User: The target is a cold shock domain-containing protein from Bradyrhizobium.

Target sequence: MPKGMVKLFKEDKGFGFIKPDTGGEDIFFHVTSLLPGVTPRPGDRVTFELGVDRRTGRSRADKVMMG

Starting nanobody binder, numbered sequentially along the chain: DVQLVESGGGLVQAGGSLRLSCAASGFSPGADADYWGRQAPGKGREWVSGIRIDTGQTAYASSVKGRFTISRDNAKNTLYLQMNNLKPEDTALYYCARRDVYESGGYRRAYHHWGQGTQVTVSS

The predicted pose of the binder on its target:
């Protein structure tokens, strides 16, 4: 599974970004990609599934898991 | 029309254990996660633990990690919370919830279904 580090999470806006371990552009994630109640902090290590945001055509992280 | 019914609450001495159950019924095609929350008297709701329905991945609030265990029986559509080494500060109304995720207008959105709750009281 892809791995990375949380770059930021805007809880009030419901989205964040992950810096992937493989490098390249930061990967967007929506708050619904997290388990309810999980609040990631910058620097937290995560694993995730790669998907595509149909609105923008860019990569999106799905099923983001801490650790 | 999802219905969630909690059971298993009660009065227990500090250090004791309880197992909560949450029976889910009704149609929830977008269900992706189940979770437990709690509300102590005079306080806001606190998230306790969650589980992702399709993968079984779990998460816990720091206040309960190592003491509580969330699980599901998928065949029975039932959510559990095993609570060990209970403390007086765990006293609260415990409720289960289910998150449905859907897309509307190209945006991901969530809807939460809530149970009525079951009381847990931990005496010192």
């Amino acid at each position: 599974m892809p791995k990375g580090m949380v770059k930021l999470f805007k809880e009030d806006k419901g989205f964040g970004f992950i810096k992937p371990d493989t490098g390249g552009e930061d990967i967007f994630f929506h708050v619904t990609s997290l388990l309810p109640g999980v609040t990631p902090r910058p620097g937290d290590r995560v694993t995730f599934e790669l998907g595509v945001d149909r609105r923008t055509g860019r990569s999106r992280a799905d099923k983001v898991m801490m650790g | 029309d999802v219905q969630l019914v909690e059971s298993g609450g009660g009065l227990v001495q500090a250090g004791g254990s309880l197992r909560l159950s949450c029976a889910a019924s009704g149609f929830s095609p977008g269900a992706d996660a189940d979770y437990w929350g709690r509300q102590a008297p005079g306080k806001g709701r606190e998230w306790v633990s969650g589980i992702r329905i399709d993968t079984g991945q779990t998460a816990y609030a720091s206040s309960v990690k190592g003491r509580f265990t969330i699980s599901r029986d998928n065949a029975k559509n039932t959510l559990y919370l095993q609570m060990n080494n209970l403390k007086p500060e765990d006293t609260a109304l415990y409720y289960c919830a289910r998150r449905d995720v859907y897309e509307s207008g190209g945006y991901r959105r969530a809807y939460h279904h809530w149970g009525q709750g079951t009381q847990v009281t931990v005496s010192s």

Reply: All structures and outcomes here are computed predictions, and none has been tested by experiment.

User: Does the T58->A swap in the binder's CDR2 enhance binding to the target?

Reply: No, it is predicted to reduce binding greatly. T58 only grazes the target's L35, yet with alanine, which lacks its hydroxyl and a methyl group, the binder has no reliable placement. So slight a contact does not explain the loss. The starting design remains the template, the best design so far on which each candidate is built.

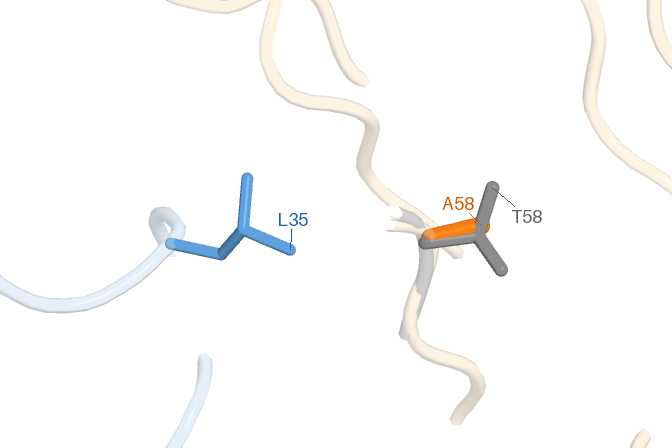
T58->A overlaid on the template's pose near target L35, with the old side chain gray, the new one orange and target residues blue. Dashes in these pictures mark polar contacts in a single prediction; the text follows the consensus of the predictions, so the two can differ.

User: Answer with up, down, or flat: how does Q57->R affect binding?

Reply: Down, by a large predicted margin. Q57 in CDR2 rests against the target's M65. With the longer, positively charged arginine, this candidate has no dependable bound structure, so there are no new contacts to interpret. The template keeps Q57.

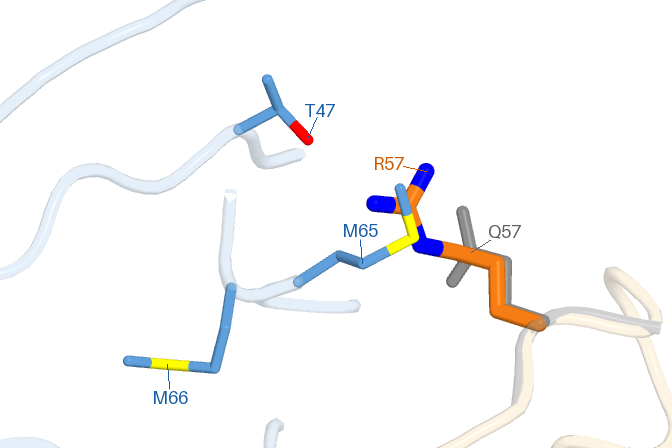
Q57->R overlaid on the template's pose, with target T47, M65 and M66.

User: Up, down, or flat: binding after D32->F?

Reply: Down, and steeply, in the prediction. The binder's D32, in CDR1, just brushes the target's T32, and the phenylalanine candidate cannot be placed with confidence. Trading a small acid for a bulky ring might disturb the loop, but the contacts do not establish a cause. The swap is dropped.

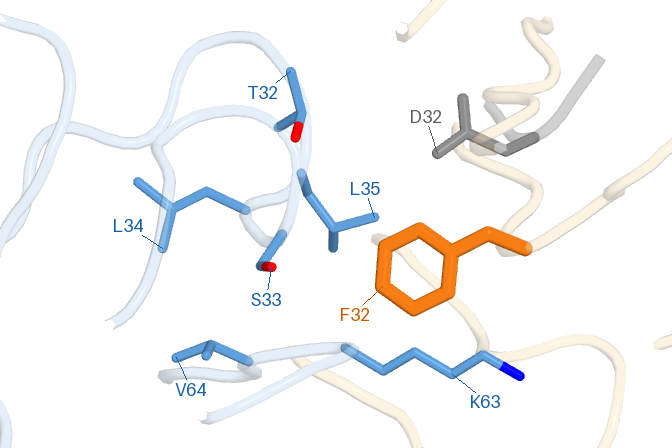
D32->F with target T32, S33, L34, L35, K63 and V64.

User: Does the R52->W candidate enhance binding?

Reply: Yes, it enhances predicted binding. R52 in CDR2 hydrogen-bonds to the backbone of target S33 and lies against L35 and K63. Tryptophan gives up that bond but packs against all three residues and L34 as well. Its broad ring probably suits this partly nonpolar patch better than a flexible, charged chain. Elsewhere, the binder's R108 gains contact with target R60 and loses a backbone hydrogen bond to H30. This candidate becomes the template.

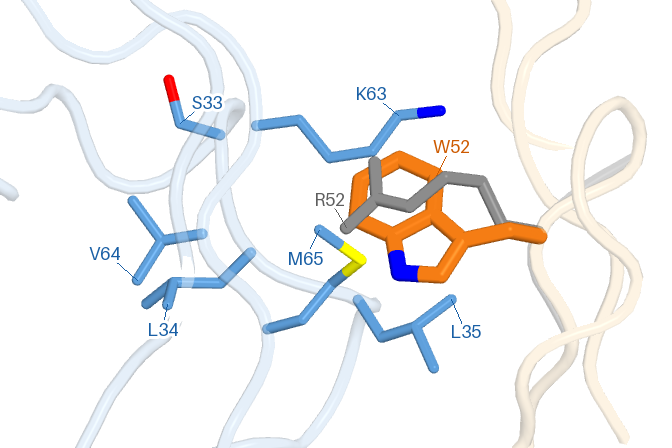
R52->W with target S33, L34, L35, K63, V64 and M65.

User: Answer with up, down, or flat: how does D54->I affect binding?

Reply: Down, as modelled. D54 in CDR2 forms a salt bridge with the target's K63, whereas isoleucine hardly reaches that lysine. The binder's framework residue W47 also loses contact with target V38. The missing charge pair is the likely cost, and the template keeps D54.

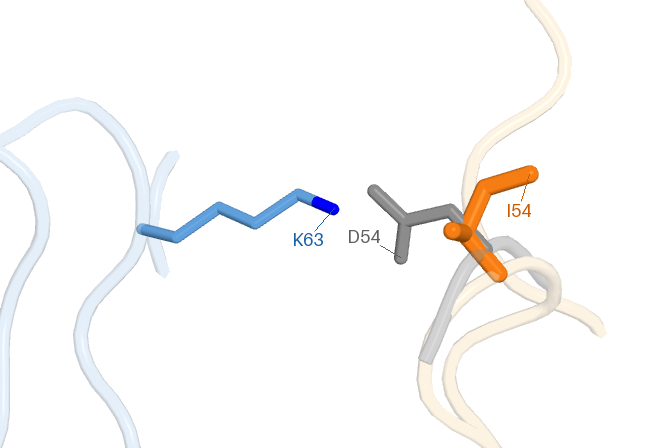
D54->I beside target K63.

User: Up, down, or flat: binding after R99->Q?

Reply: Down, with a large predicted loss. R99 in CDR3 hydrogen-bonds to the backbone of target T32 and L34 and packs against T32 and P36. The shorter glutamine retains only the T32 bond and the P36 contact. Other CDR3 contacts shift: V101 leaves target T32 while R108 and A110 settle against it, and R108 trades packing on target R60 for a bond to the D62 backbone. These gains apparently cannot replace arginine's hold on two backbone sites, so R99 stays.

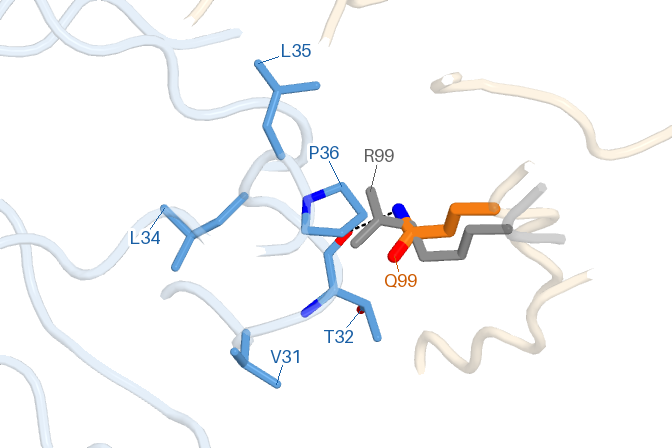
R99->Q with target V31, T32, L34, L35 and P36.

User: Does Q57->R enhance binding on the template that now carries W52?

Reply: Yes, here it is predicted to enhance binding. Arginine keeps glutamine's contact with target M65 and adds a hydrogen bond to T47. The binder's W52 now reaches M65 too, although its R108 no longer packs against target R60.

The same swap fares very badly alongside R52, and the two backgrounds differ only at that position. Perhaps tryptophan steadies CDR2, or removes repulsion between two nearby arginines. The template now carries both W52 and R57.

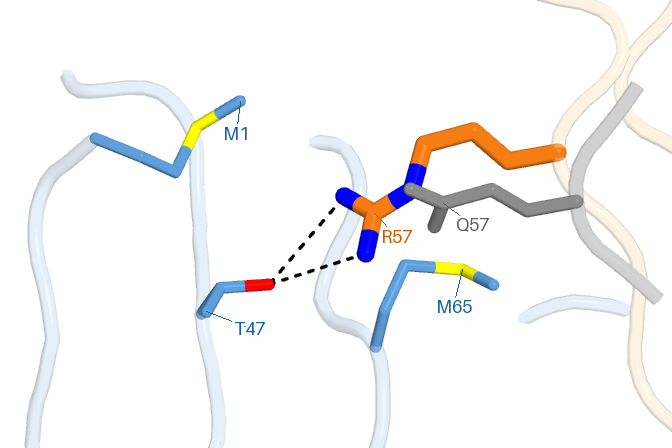
Q57->R with target M1, T47 and M65.

User: Answer with up, down, or flat: how does A33->V affect binding?

Reply: Flat, with predicted binding about the same. A33 in CDR1 sits against the target's P36, and the larger valine reaches L35 as well. The binder's T55 gains contact with target K63, but its R99 and H112 both lose their packing on P36. The gains and losses may simply cancel. The template keeps A33.

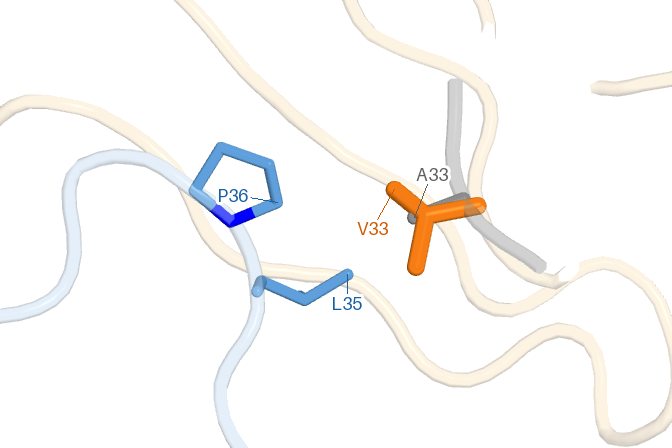
A33->V beside target L35 and P36.

User: Up, down, or flat: binding after D54->Y?

Reply: Down, far below the template in the prediction. The salt bridge to target K63 disappears, and tyrosine finds no lasting contact of its own. The binder's T55 comes to rest against K63, but that seems a poor substitute for an opposite charge. D54 stays.

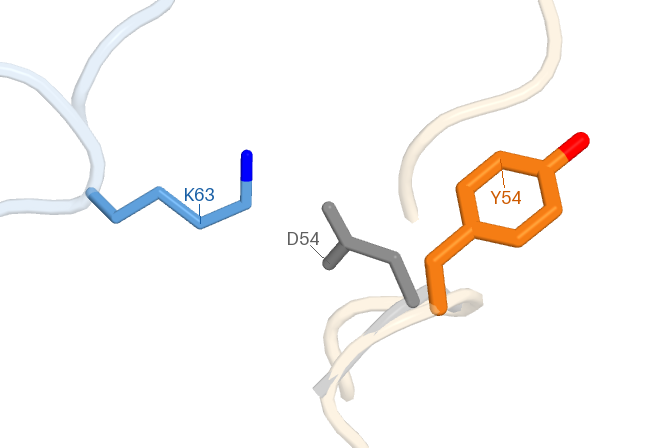
D54->Y with target K63.

User: Does the R108->Y candidate enhance binding?

Reply: No, it reduces predicted binding. R108 in CDR3 packs against target H30, hydrogen-bonds to T32 and forms a salt bridge with D62, though it lies near the positive charge of R60. Tyrosine removes that possible repulsion and packs against H30 and R60, but makes neither polar interaction. Those bonds appear to be worth more than the relief, so the template keeps R108.

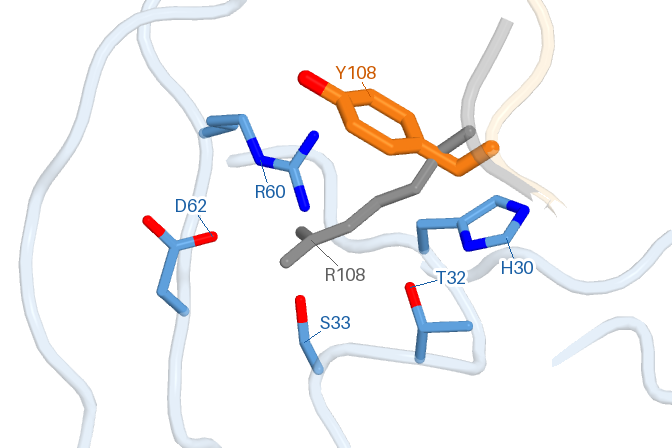
R108->Y with target H30, T32, S33, R60 and D62.

User: Answer with up, down, or flat: how does E103->D affect binding?

Reply: Flat, as computed. E103 in CDR3, which pairs with target R60 in the starting design, forms a salt bridge with target R54 in the current template. Aspartate has the same charge but is one carbon shorter and only skims that arginine. This suggests that the bridge contributes little, although it does not test whether the negative charge matters. E103 is retained.

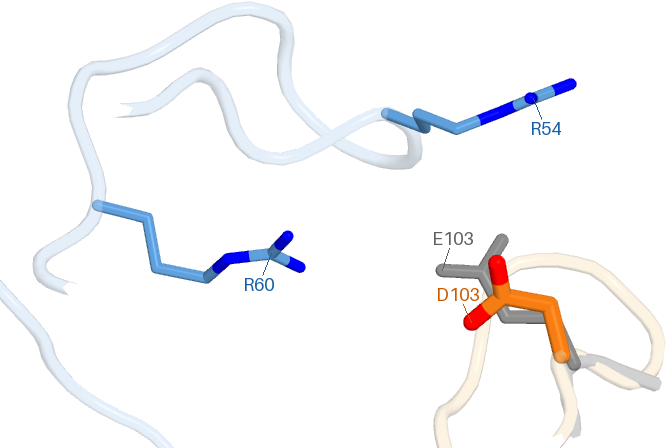
E103->D with target R54 and R60.

User: Up, down, or flat: binding after R99->M?

Reply: Down, and the predicted drop is large. Methionine still touches target P36, but its side chain cannot donate the hydrogen bonds that arginine makes to the T32 and L34 backbone. Packing against T32 goes too, and the binder's A33 loses contact with P36. A long nonpolar chain seems insufficient here, and the template is unchanged.

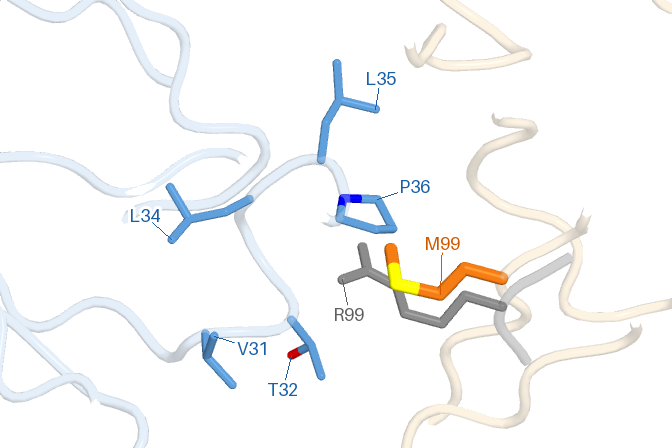
R99->M with target V31, T32, L34, L35 and P36.

User: Does the R99->K candidate enhance binding?

Reply: No, it is expected to reduce binding sharply. Lysine preserves the positive charge, yet no trustworthy bound arrangement emerges. A plausible reason is that its single amino group cannot span the backbone of target T32 and L34 as arginine's flat, branched guanidinium group does. R99 stays.

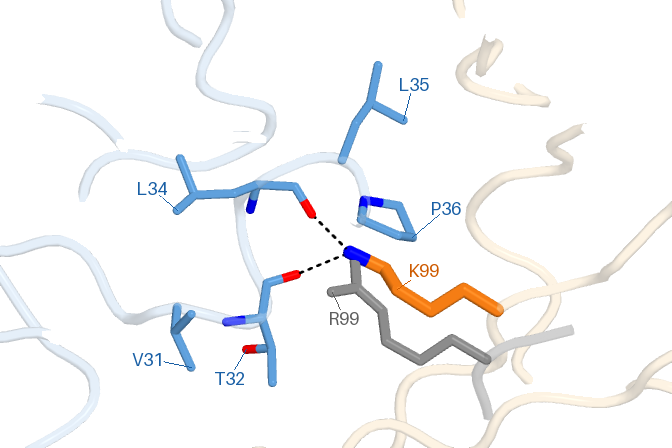
R99->K with target V31, T32, L34, L35 and P36.

User: Answer with up, down, or flat: how does W52->K affect binding?

Reply: Down, by a wide margin in the prediction. The template's W52 covers target S33, L34, L35, K63 and M65, while the lysine candidate's position on the target is uncertain. A slender chain probably cannot fill the same space, and its charge may be unwelcome near K63. The template keeps W52.

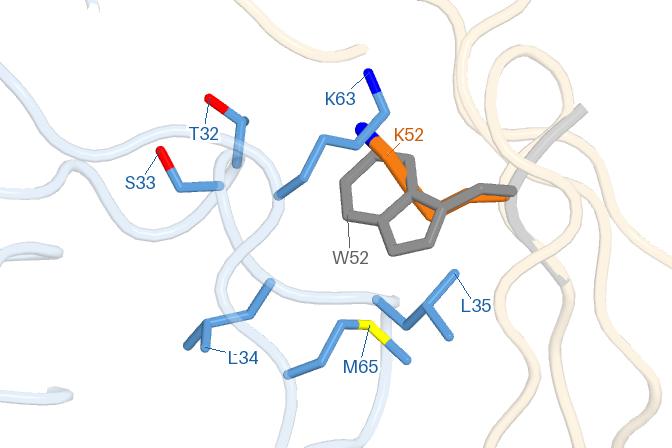
W52->K overlaid on the template's pose, with target T32, S33, L34, L35, K63 and M65.

User: Up, down, or flat: binding after D54->R?

Reply: Down, with a large computed loss. Reversing the charge removes the salt bridge to target K63, and arginine makes no stable contact with the target. The binder's T55 again picks up packing against K63. Repulsion may contribute, but uncharged replacements also lose ground, so the missing acid is the likeliest shared cause. D54 stays.

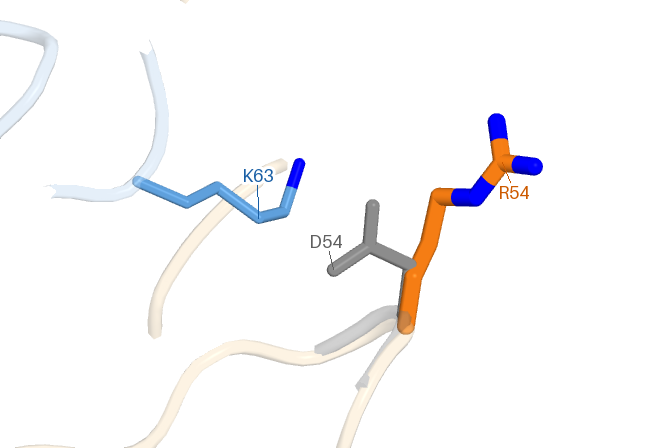
D54->R with target K63.

User: Does the W52->Y candidate enhance binding?

Reply: No, it greatly reduces modelled binding. Tyrosine still packs against target L35, K63 and M65, and it adds hydrogen bonds to the backbone of S33 and L35. However, it loses tryptophan's packing against S33 and L34. The coverage of the larger double ring seems to matter more than the added bonds, so W52 stays.

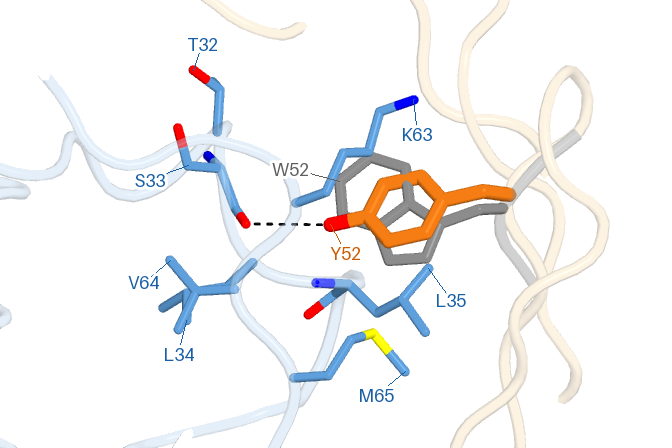
W52->Y with target T32, S33, L34, L35, K63, V64 and M65.

User: Answer with up, down, or flat: how does G50->T affect binding?

Reply: Down, heavily, according to the prediction. G50 in CDR2 makes only glancing contact with target L35, and threonine leaves the binder without a convincing placement. There may be no room for a branched side chain, or the backbone may need glycine's flexibility; the contacts do not settle it. The template keeps G50.

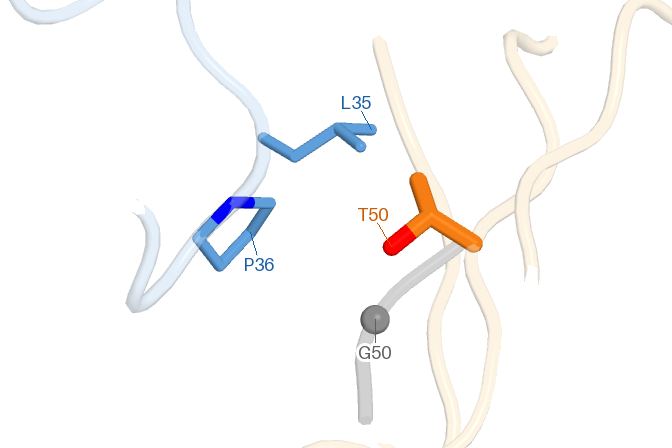
G50->T beside target L35 and P36.

User: Which design is best overall?

Reply: It is the template carrying R52->W and Q57->R. Its predicted binding is far better than that of the starting design, and its interface is modelled with confidence.

Final sequence: DVQLVESGGGLVQAGGSLRLSCAASGFSPGADADYWGRQAPGKGREWVSGIWIDTGRTAYASSVKGRFTISRDNAKNTLYLQMNNLKPEDTALYYCARRDVYESGGYRRAYHHWGQGTQVTVSS

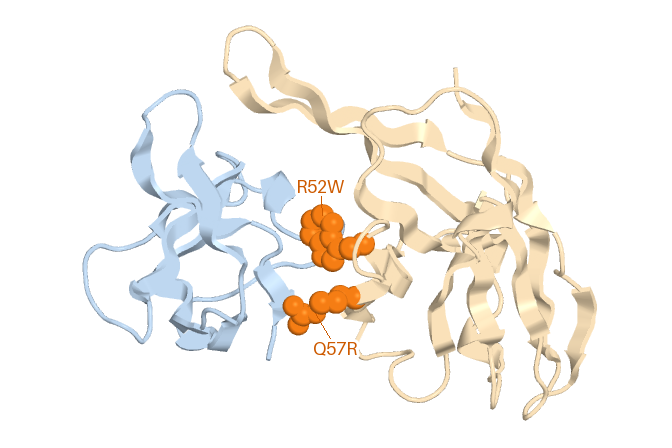
The whole final complex, with the target pale blue, the binder pale orange and the side chains from R52->W and Q57->R as orange spheres.

User: What does this target want from a binder?

Reply: The predictions favor a close hold on the target's stretch from T32 to P36. At binder position 99, that means arginine bonding to the T32 and L34 backbone. At position 52, it means tryptophan spreading over S33 to L35 and across to K63 and M65. The binder's A33, Y35, W47 and H112 gather around target P36, though of these only A33 is varied, and valine offers no gain.

Around this core, the predictions favor matched polar partners: binder D54 with target K63, binder R108 with target T32 and D62, and binder R57 with target T47, provided W52 is present. Binder position 103 accepts either acid.

They disfavor replacing R99, even with lysine, shrinking W52, even to tyrosine, removing the acid at binder position 54, or trading R108's polar bonds for ring packing. The binder's D32, G50 and T58 also look best left alone: they scarcely meet the target, yet the one swap tried at each brings a large predicted loss.